The target is a DUF4286 family protein from Bergeyella cardium, possibly a single domain of it. Its binding site is a mostly helical surface, approached here by a nanobody of 116 residues.

Target sequence: MSILSLTFHCPEAVIKNWEKYFNQQLLQSIQGFKSVHQHIFSEIYSEMINEGKNYNLLLFFSTSSDRDDFLNSELLHLKDTIETIFSGEVMTFATLLNAISSSL

Starting nanobody sequence: EVQLQASGGGLVQAGGSLRLSCAASRSLSDLLIMGWYRQAPGKQRELVASILIGGRIYYPDSVKGRFAISRDNAENTVYLQMNSLKPEDTAVYYCNTIDRDGDSFWGQGTQVTVSS

A model of the two together, with the target as the first chain:
Amino acid sequence: MSILSLTFHCPEAVIKNWEKYFNQQLLQSIQGFKSVHQHIFSEIYSEMINEGKNYNLLLFFSTSSDRDDFLNSELLHLKDTIETIFSGEVMTFATLLNAISSSL
Amino acid sequence: EVQLQASGGGLVQAGGSLRLSCAASRSLSDLLIMGWYRQAPGKQRELVASILIGGRIYYPDSVKGRFAISRDNAENTVYLQMNSLKPEDTAVYYCNTIDRDGDSFWGQGTQVTVSS
Repeated sequence: MSILSLTFHCPEAVIKNWEKYFNQQLLQSIQGFKSVHQHIFSEIYSEMINEGKNYNLLLFFSTSSDRDDFLNSELLHLKDTIETIFSGEVMTFATLLNAISSSL
Repeated sequence: EVQLQASGGGLVQAGGSLRLSCAASRSLSDLLIMGWYRQAPGKQRELVASILIGGRIYYPDSVKGRFAISRDNAENTVYLQMNSLKPEDTAVYYCNTIDRDGDSFWGQGTQVTVSS
């Protein structure tokens, strides 16, 4: 099972608009990611948050080939979209995970 | 605050073409993203074309090379040219935009039916 972990850092000034974007657009877009058979979208909860909010999106793929195709297509478009809406203020980090064990 | 009016759907034979139109109630220069989505019965809504304010365009593989999105700023209208249509393209098509404030707006759907 191949997993893509996307972490979004939203400075305080953009949190309101980010939450509007994910509720109105991002959640809908995730449903249309055909190579993704499961997702988990979460707010990152930390007692040591200094400023802003962090969010995580886990995307689950059947094969690493499907994940690689996503990285070179849908992910690039998603990053372009976020860059356009937020003028580069939302930071996005991608981490590739290969499951060693899962009960999902 | 942004009204979108989609039109141009209909019944067409496989291999045929249709052109969808999406008229916006505001200048396209005030809209960050325009997109076309489709939803077939029992399926999730999916993106089929997107154009960003800077002109960058995206198509998923399922329609790349057959569909073309374009815009006419003078008419405040975005188009979807659909060529080489297949029965699998049968769906309700929706246009969508995200404005400068980050608000998302959807047009009413227009039915496209492709017969074999």

All structures and binding effects described here are computed, and none has been measured. Residues are numbered sequentially along each chain, without an antibody numbering scheme.

In the starting model, the nanobody's CDR3 lies against target K20, Y21, Q24, Q25 and I85. CDR1 meets target T81 and I85, CDR2 meets target H77 and D80, and the framework reaches target Q25, Q28, Q31 and K34. Each mutant is made from, and compared with, the parent sequence, meaning the best design up to that point.

The first substitution is S104T in CDR3, where serine rests against target Q24, forms a backbone hydrogen bond with it and also hydrogen-bonds to target Q25. The result is a predicted gain, and the mutant becomes the parent sequence. Threonine keeps the Q24 interactions but loses the bond to Q25. The contacts do not explain the gain, though a β-branched side chain may steady the loop.

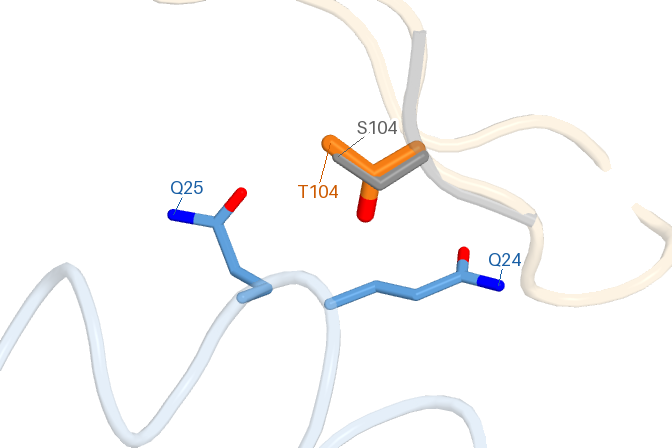
S104T beside target Q24 and Q25, with the old side chain in gray, the new one in orange and target residues in blue. Only one of the repeated predictions is pictured each time, with dashes for its possible hydrogen bonds; only those that persist from model to model count as bonds in the text.

L52F+R56K alters two CDR2 residues facing target D80, which leucine touches and arginine engages in a salt bridge. This mutant ranks better, and both substitutions are carried forward. Lysine preserves the salt bridge, while the phenylalanine ring spreads across target H77, D80, T81 and T84. Binder L32 now reaches target T84, and binder L47 and S50 reach target H77, although binder R45 and I98 lose touch with target Q28 and Y21, respectively. Broader coverage of the helix may help, but the two substitutions cannot be credited separately.

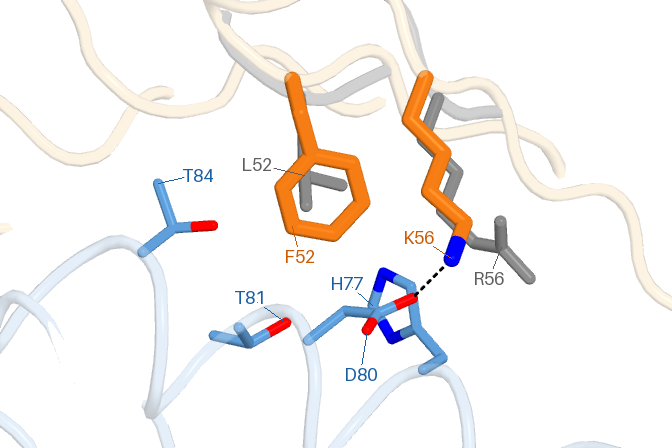
L52F+R56K with target H77, D80, T81 and T84.

In I53L+G102E, the CDR2 isoleucine only grazes target T84, and the CDR3 glycine lies loosely near target K20, Y21, Q24 and I85. A large predicted loss follows. L53 finds no lasting contact, binder L32 leaves target T84, and E102 hydrogen-bonds to target N17 and touches target I85. A carboxylate beside that nonpolar side chain may be costly, though I53L could also be responsible.

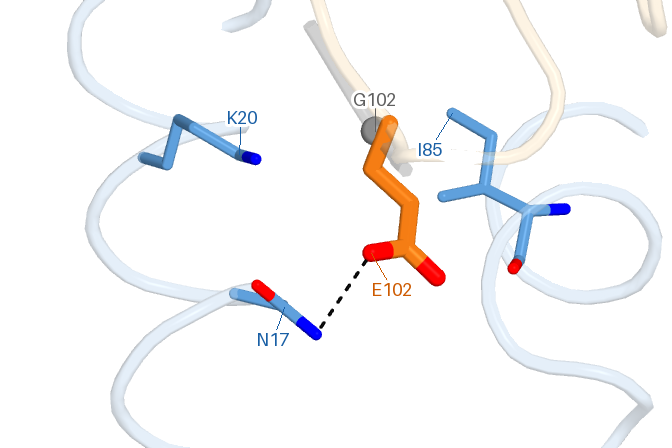
G102E with target N17, K20 and I85.

I33M replaces a CDR1 isoleucine that rests on target T81. The mutant is a poorer predicted binder. Methionine touches the same residue, so the contacts offer no explanation. The compact, rigid isoleucine may simply fit better than a flexible chain.

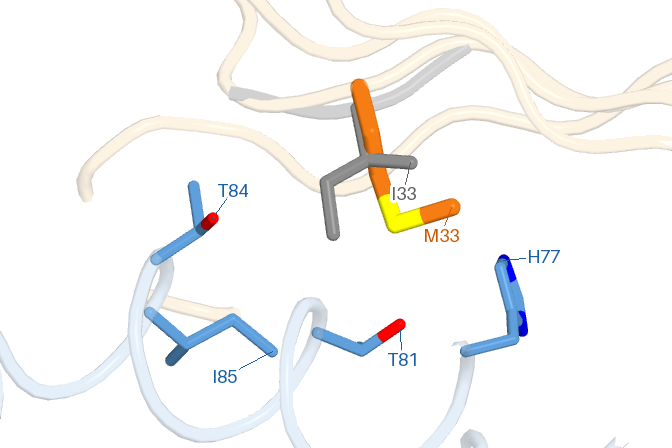
I33M with target H77, T81, T84 and I85.

F52L+Y58F changes two CDR2 rings, the phenylalanine covering target H77, D80, T81 and T84 and the tyrosine lying against target S73 and H77. The ranking is essentially unchanged, so the parent sequence stays. L52 touches only target D80, and the supporting contacts from binder L32, L47 and S50 disappear. Meanwhile F58 adds target E74, and binder I98 regains target Y21. These changes may cancel, or F52 may matter less than its broad footprint suggests.

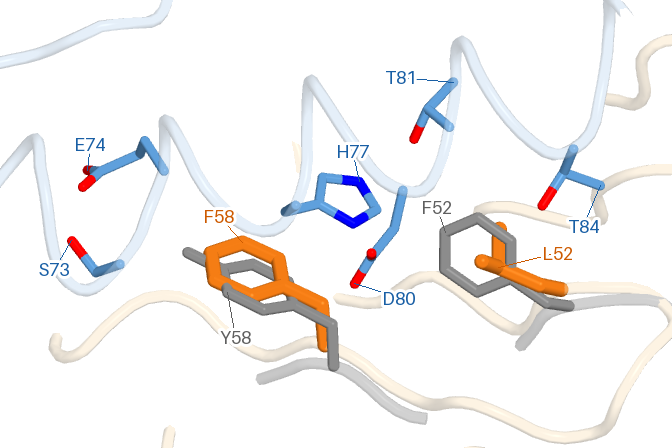
F52L+Y58F with target S73, E74, H77, D80, T81 and T84.

S29F+F52T pairs a change at a CDR1 serine that has no regular target partner with another replacement of the broadly contacting F52. Together they are predicted to destabilize the complex. F29 finds no partner either, and T52 merely brushes target T84. Binder L32 and Y58 lose target T84 and S73, respectively, while binder I98 regains target Y21. Threonine is probably too small to cover this surface, although an effect of S29F cannot be excluded.

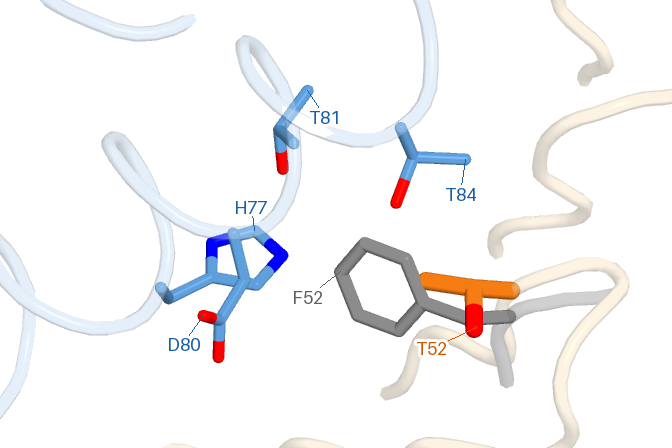
F52T with target H77, D80, T81 and T84.

I98L moves the branch point of a CDR3 side chain that sits against target Q25 and I85. The mutant ranks far worse. Leucine retains I85 but no longer reaches Q25. Since the two residues are isomers, the position appears to depend on shape as well as hydrophobicity.

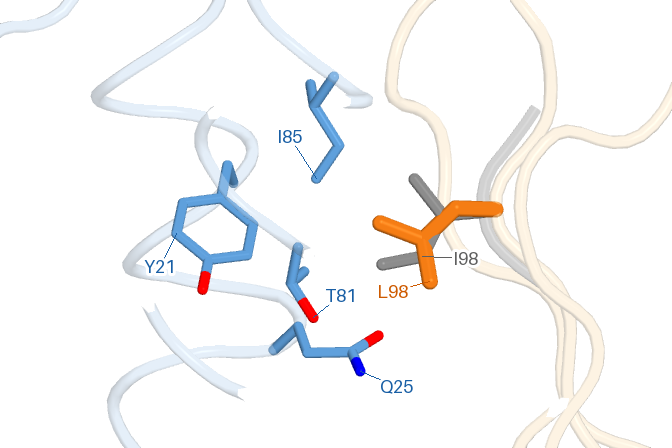
I98L with target Y21, Q25, T81 and I85.

Y58H+D103P replaces the tyrosine beside target S73 and H77, along with a CDR3 aspartate that forms a salt bridge with target K20 and a hydrogen bond with target Q24. The predicted loss is large. No reliable binding arrangement emerges, so new contacts cannot be assigned. Proline removes the charge and constrains the backbone, a plausible cause, but the histidine may contribute.

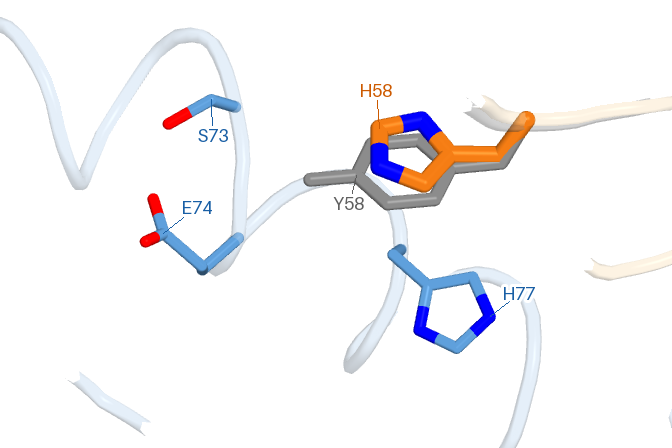
Y58H, superimposed on the parent's pose, with target S73, E74 and H77.

I33E puts a carboxylate in place of the isoleucine resting on target T81. This mutant is a much poorer predicted binder, even though glutamate hydrogen-bonds to target H77 and T81. Those bonds probably fail to repay the cost of stripping water from a charged group and giving up the isoleucine's close fit.

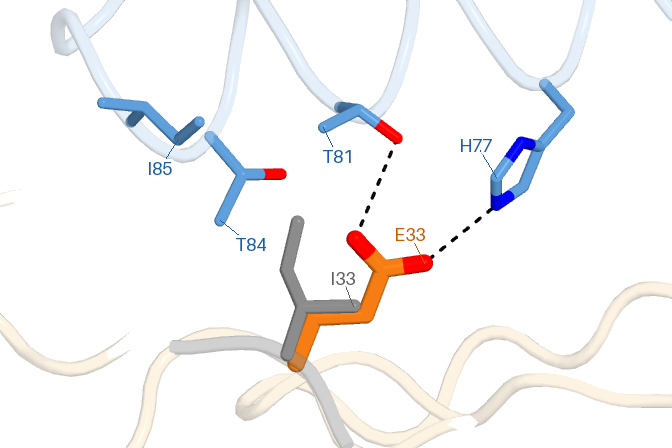
I33E with target H77, T81, T84 and I85.

D101N removes the charge from a CDR3 residue linked to target K20 by a backbone hydrogen bond. Predicted binding holds about level, and the parent sequence is retained. Asparagine keeps the bond, which suggests that the charge contributes little here.

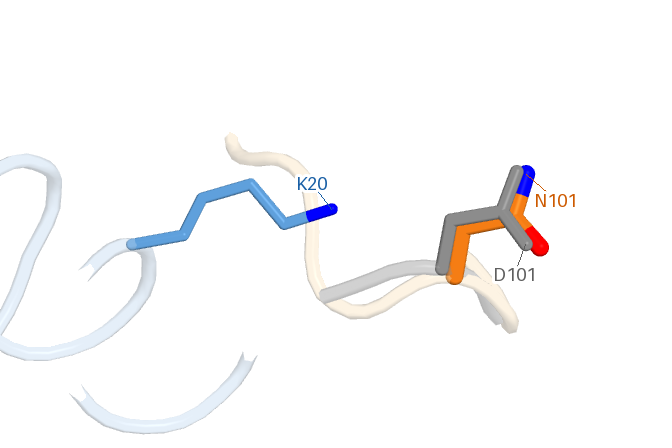
D101N with target K20.

D103Y exchanges the aspartate that engages target K20 and Q24 for an aromatic residue. It is predicted to destabilize the complex greatly. Tyrosine still touches and hydrogen-bonds to K20, but the salt bridge and the Q24 bond are gone, as is the backbone bond between binder D101 and target K20. A small, negatively charged side chain seems to hold this part of the loop in place.

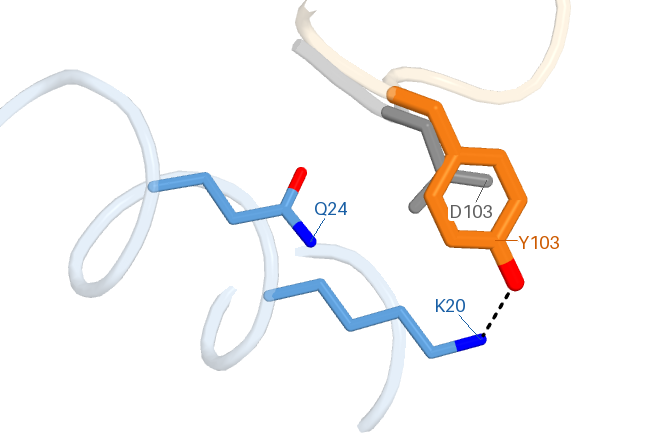
D103Y with target K20 and Q24.

D101S shortens the residue that makes the backbone hydrogen bond to target K20. The mutant ranks about the same and is not carried forward. The bond again survives, as expected if it depends little on the side chain.

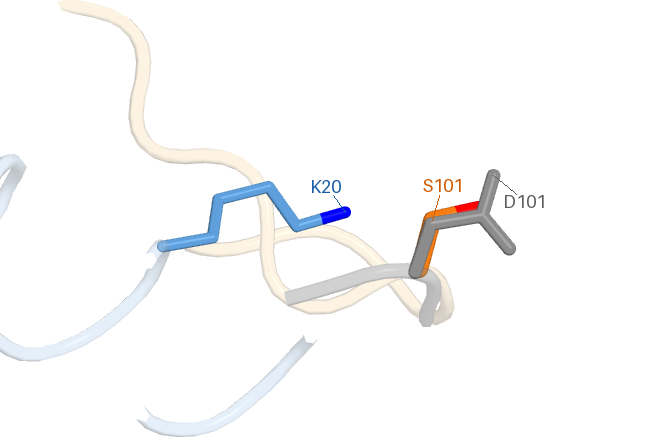
D101S with target K20.

I98Y introduces a large ring where isoleucine meets target Q25 and I85. The outcome is a predicted loss. Tyrosine keeps both contacts, adds target Y21 and hydrogen-bonds to Q25, and binder I33 gains target T84. However, binder Y37 and N96 lose their hydrogen bonds to Q25, and binder D101 loses its bond to target K20. The ring apparently makes its own contacts at the expense of its neighbors'.

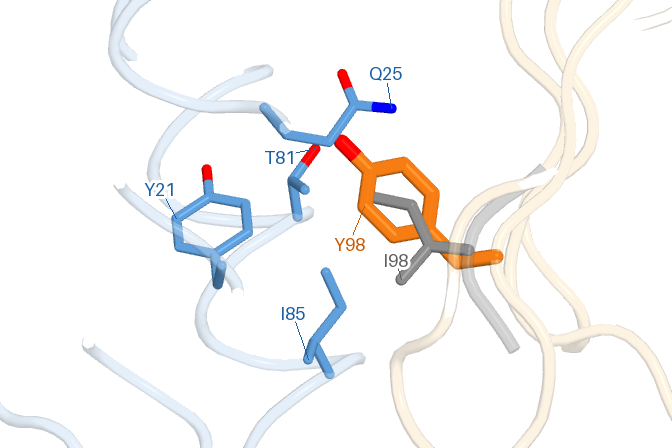
I98Y with target Y21, Q25, T81 and I85.

Y58N+D103I removes the ring lying against target S73 and H77 and the carboxylate paired with target K20 and Q24. This mutant ranks far worse, and its placement on the target is too uncertain to interpret. Losing the aspartate may be enough, as D103Y suggests, so the effect of N58 remains unknown.

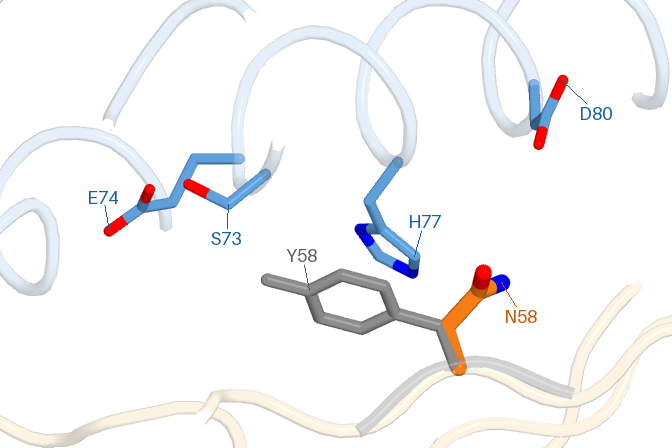
Y58N, superimposed on the parent's pose, with target S73, E74, H77 and D80.

G102A adds a methyl group to the glycine that lightly skirts target K20, Y21, Q24 and I85. The predicted gain is large, and this mutant becomes the parent sequence. Alanine settles against target N17. It probably fills a small space without introducing a polar group, and it may also reduce the flexibility that CDR3 must give up on binding.

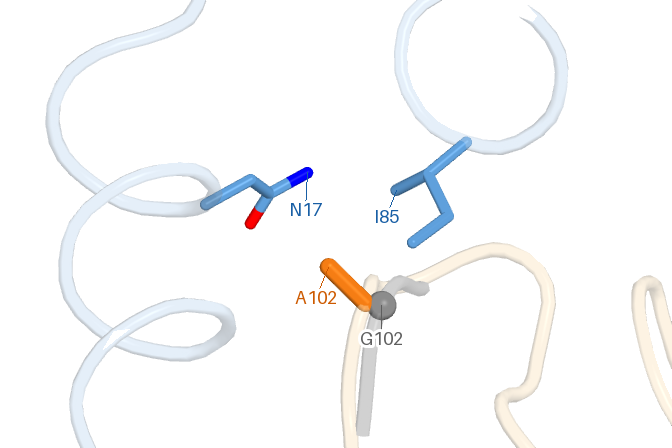
G102A with target N17 and I85.

L32K+Y58W changes a CDR1 leucine touching target T84 and I85 and the tyrosine touching target S73 and H77. There is no clear predicted gain or loss, and the parent sequence stands. Lysine stays against T84 and hydrogen-bonds to the backbone of both T84 and I85, while tryptophan extends the ring's contacts to target E74. Both positions may be tolerant, though opposing effects could be hidden in the pair.

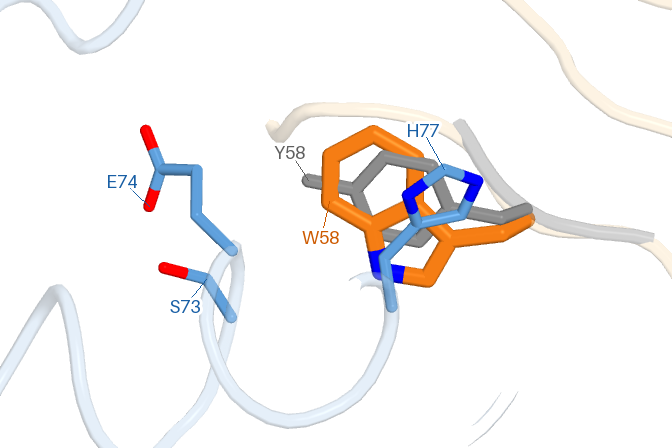
Y58W with target S73, E74 and H77.

S50K+A102S replaces a CDR2 serine hydrogen-bonded to target H77 and the alanine against target N17. The mutant is a far poorer predicted binder. Both new residues touch the same partners, but the bond to H77 is lost. Binder Y37 and N96 also release target Q25, and binder Q44 leaves target Q31. New contacts from binder I33 to target T84 and binder T104 to target Q25 evidently do not compensate. The long lysine may shift the interface, or the hydroxyl at 102 may be poorly accommodated.

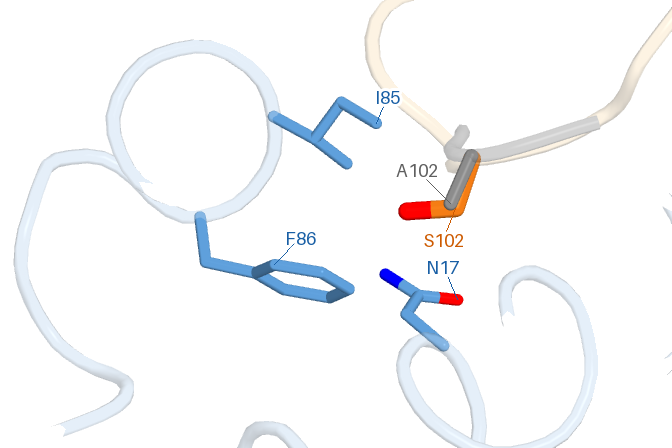
A102S with target N17, I85 and F86.

L32M substitutes an unbranched side chain for the leucine against target T84 and I85. The ranking hardly moves, and leucine is kept. Methionine touches only T84, suggesting that the I85 contact from this position adds little.

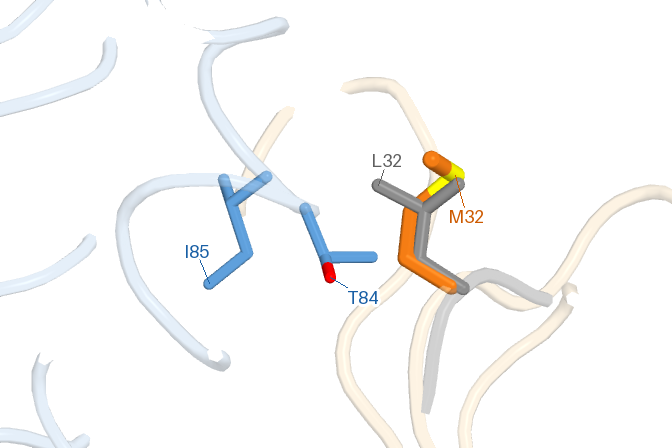
L32M with target T84 and I85.

The best design overall is L52F+R56K+G102A+T104 on the starting scaffold, the threonine coming from S104T. It ranks far better than the starting nanobody, and its interface is predicted with confidence.

Final nanobody sequence: EVQLQASGGGLVQAGGSLRLSCAASRSLSDLLIMGWYRQAPGKQRELVASIFIGGKIYYPDSVKGRFAISRDNAENTVYLQMNSLKPEDTAVYYCNTIDRDADTFWGQGTQVTVSS

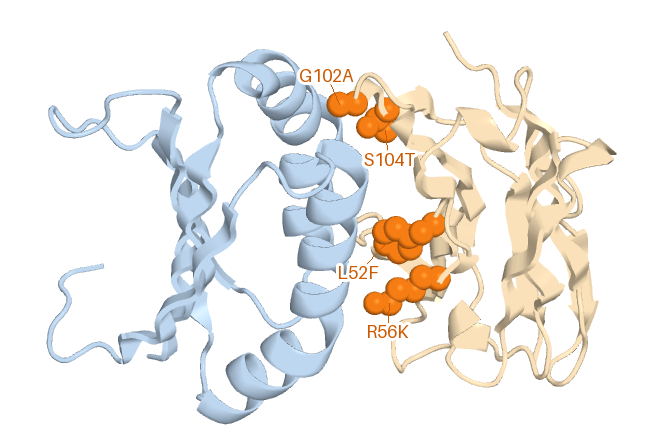
The final complex, with the target in pale blue, the nanobody in pale orange and side chains that differ from the start as orange spheres.

Against this target, the predictions favor a closely fitted CDR3: alanine at 102 beside target N17, aspartate at 103 paired with target K20 and Q24, and threonine at 104 against target Q24. They favor isoleucine at binder positions 33 and 98, facing target T81, I85 and Q25, with binder Y37 and N96 left free to hydrogen-bond to Q25. In CDR2, the preferred combination has serine at 50 bonded to target H77, a sizable hydrophobic residue at 52, a positive charge at 56 for target D80 and an aromatic ring at 58 over target S73 and H77, although the evidence here comes from paired substitutions. Binder positions 32 and 101 appear more tolerant. The changes to avoid, by these predictions, are a charge at 33, reshaping or enlarging either isoleucine, and losing the carboxylate at 103, even when the replacement makes new hydrogen bonds.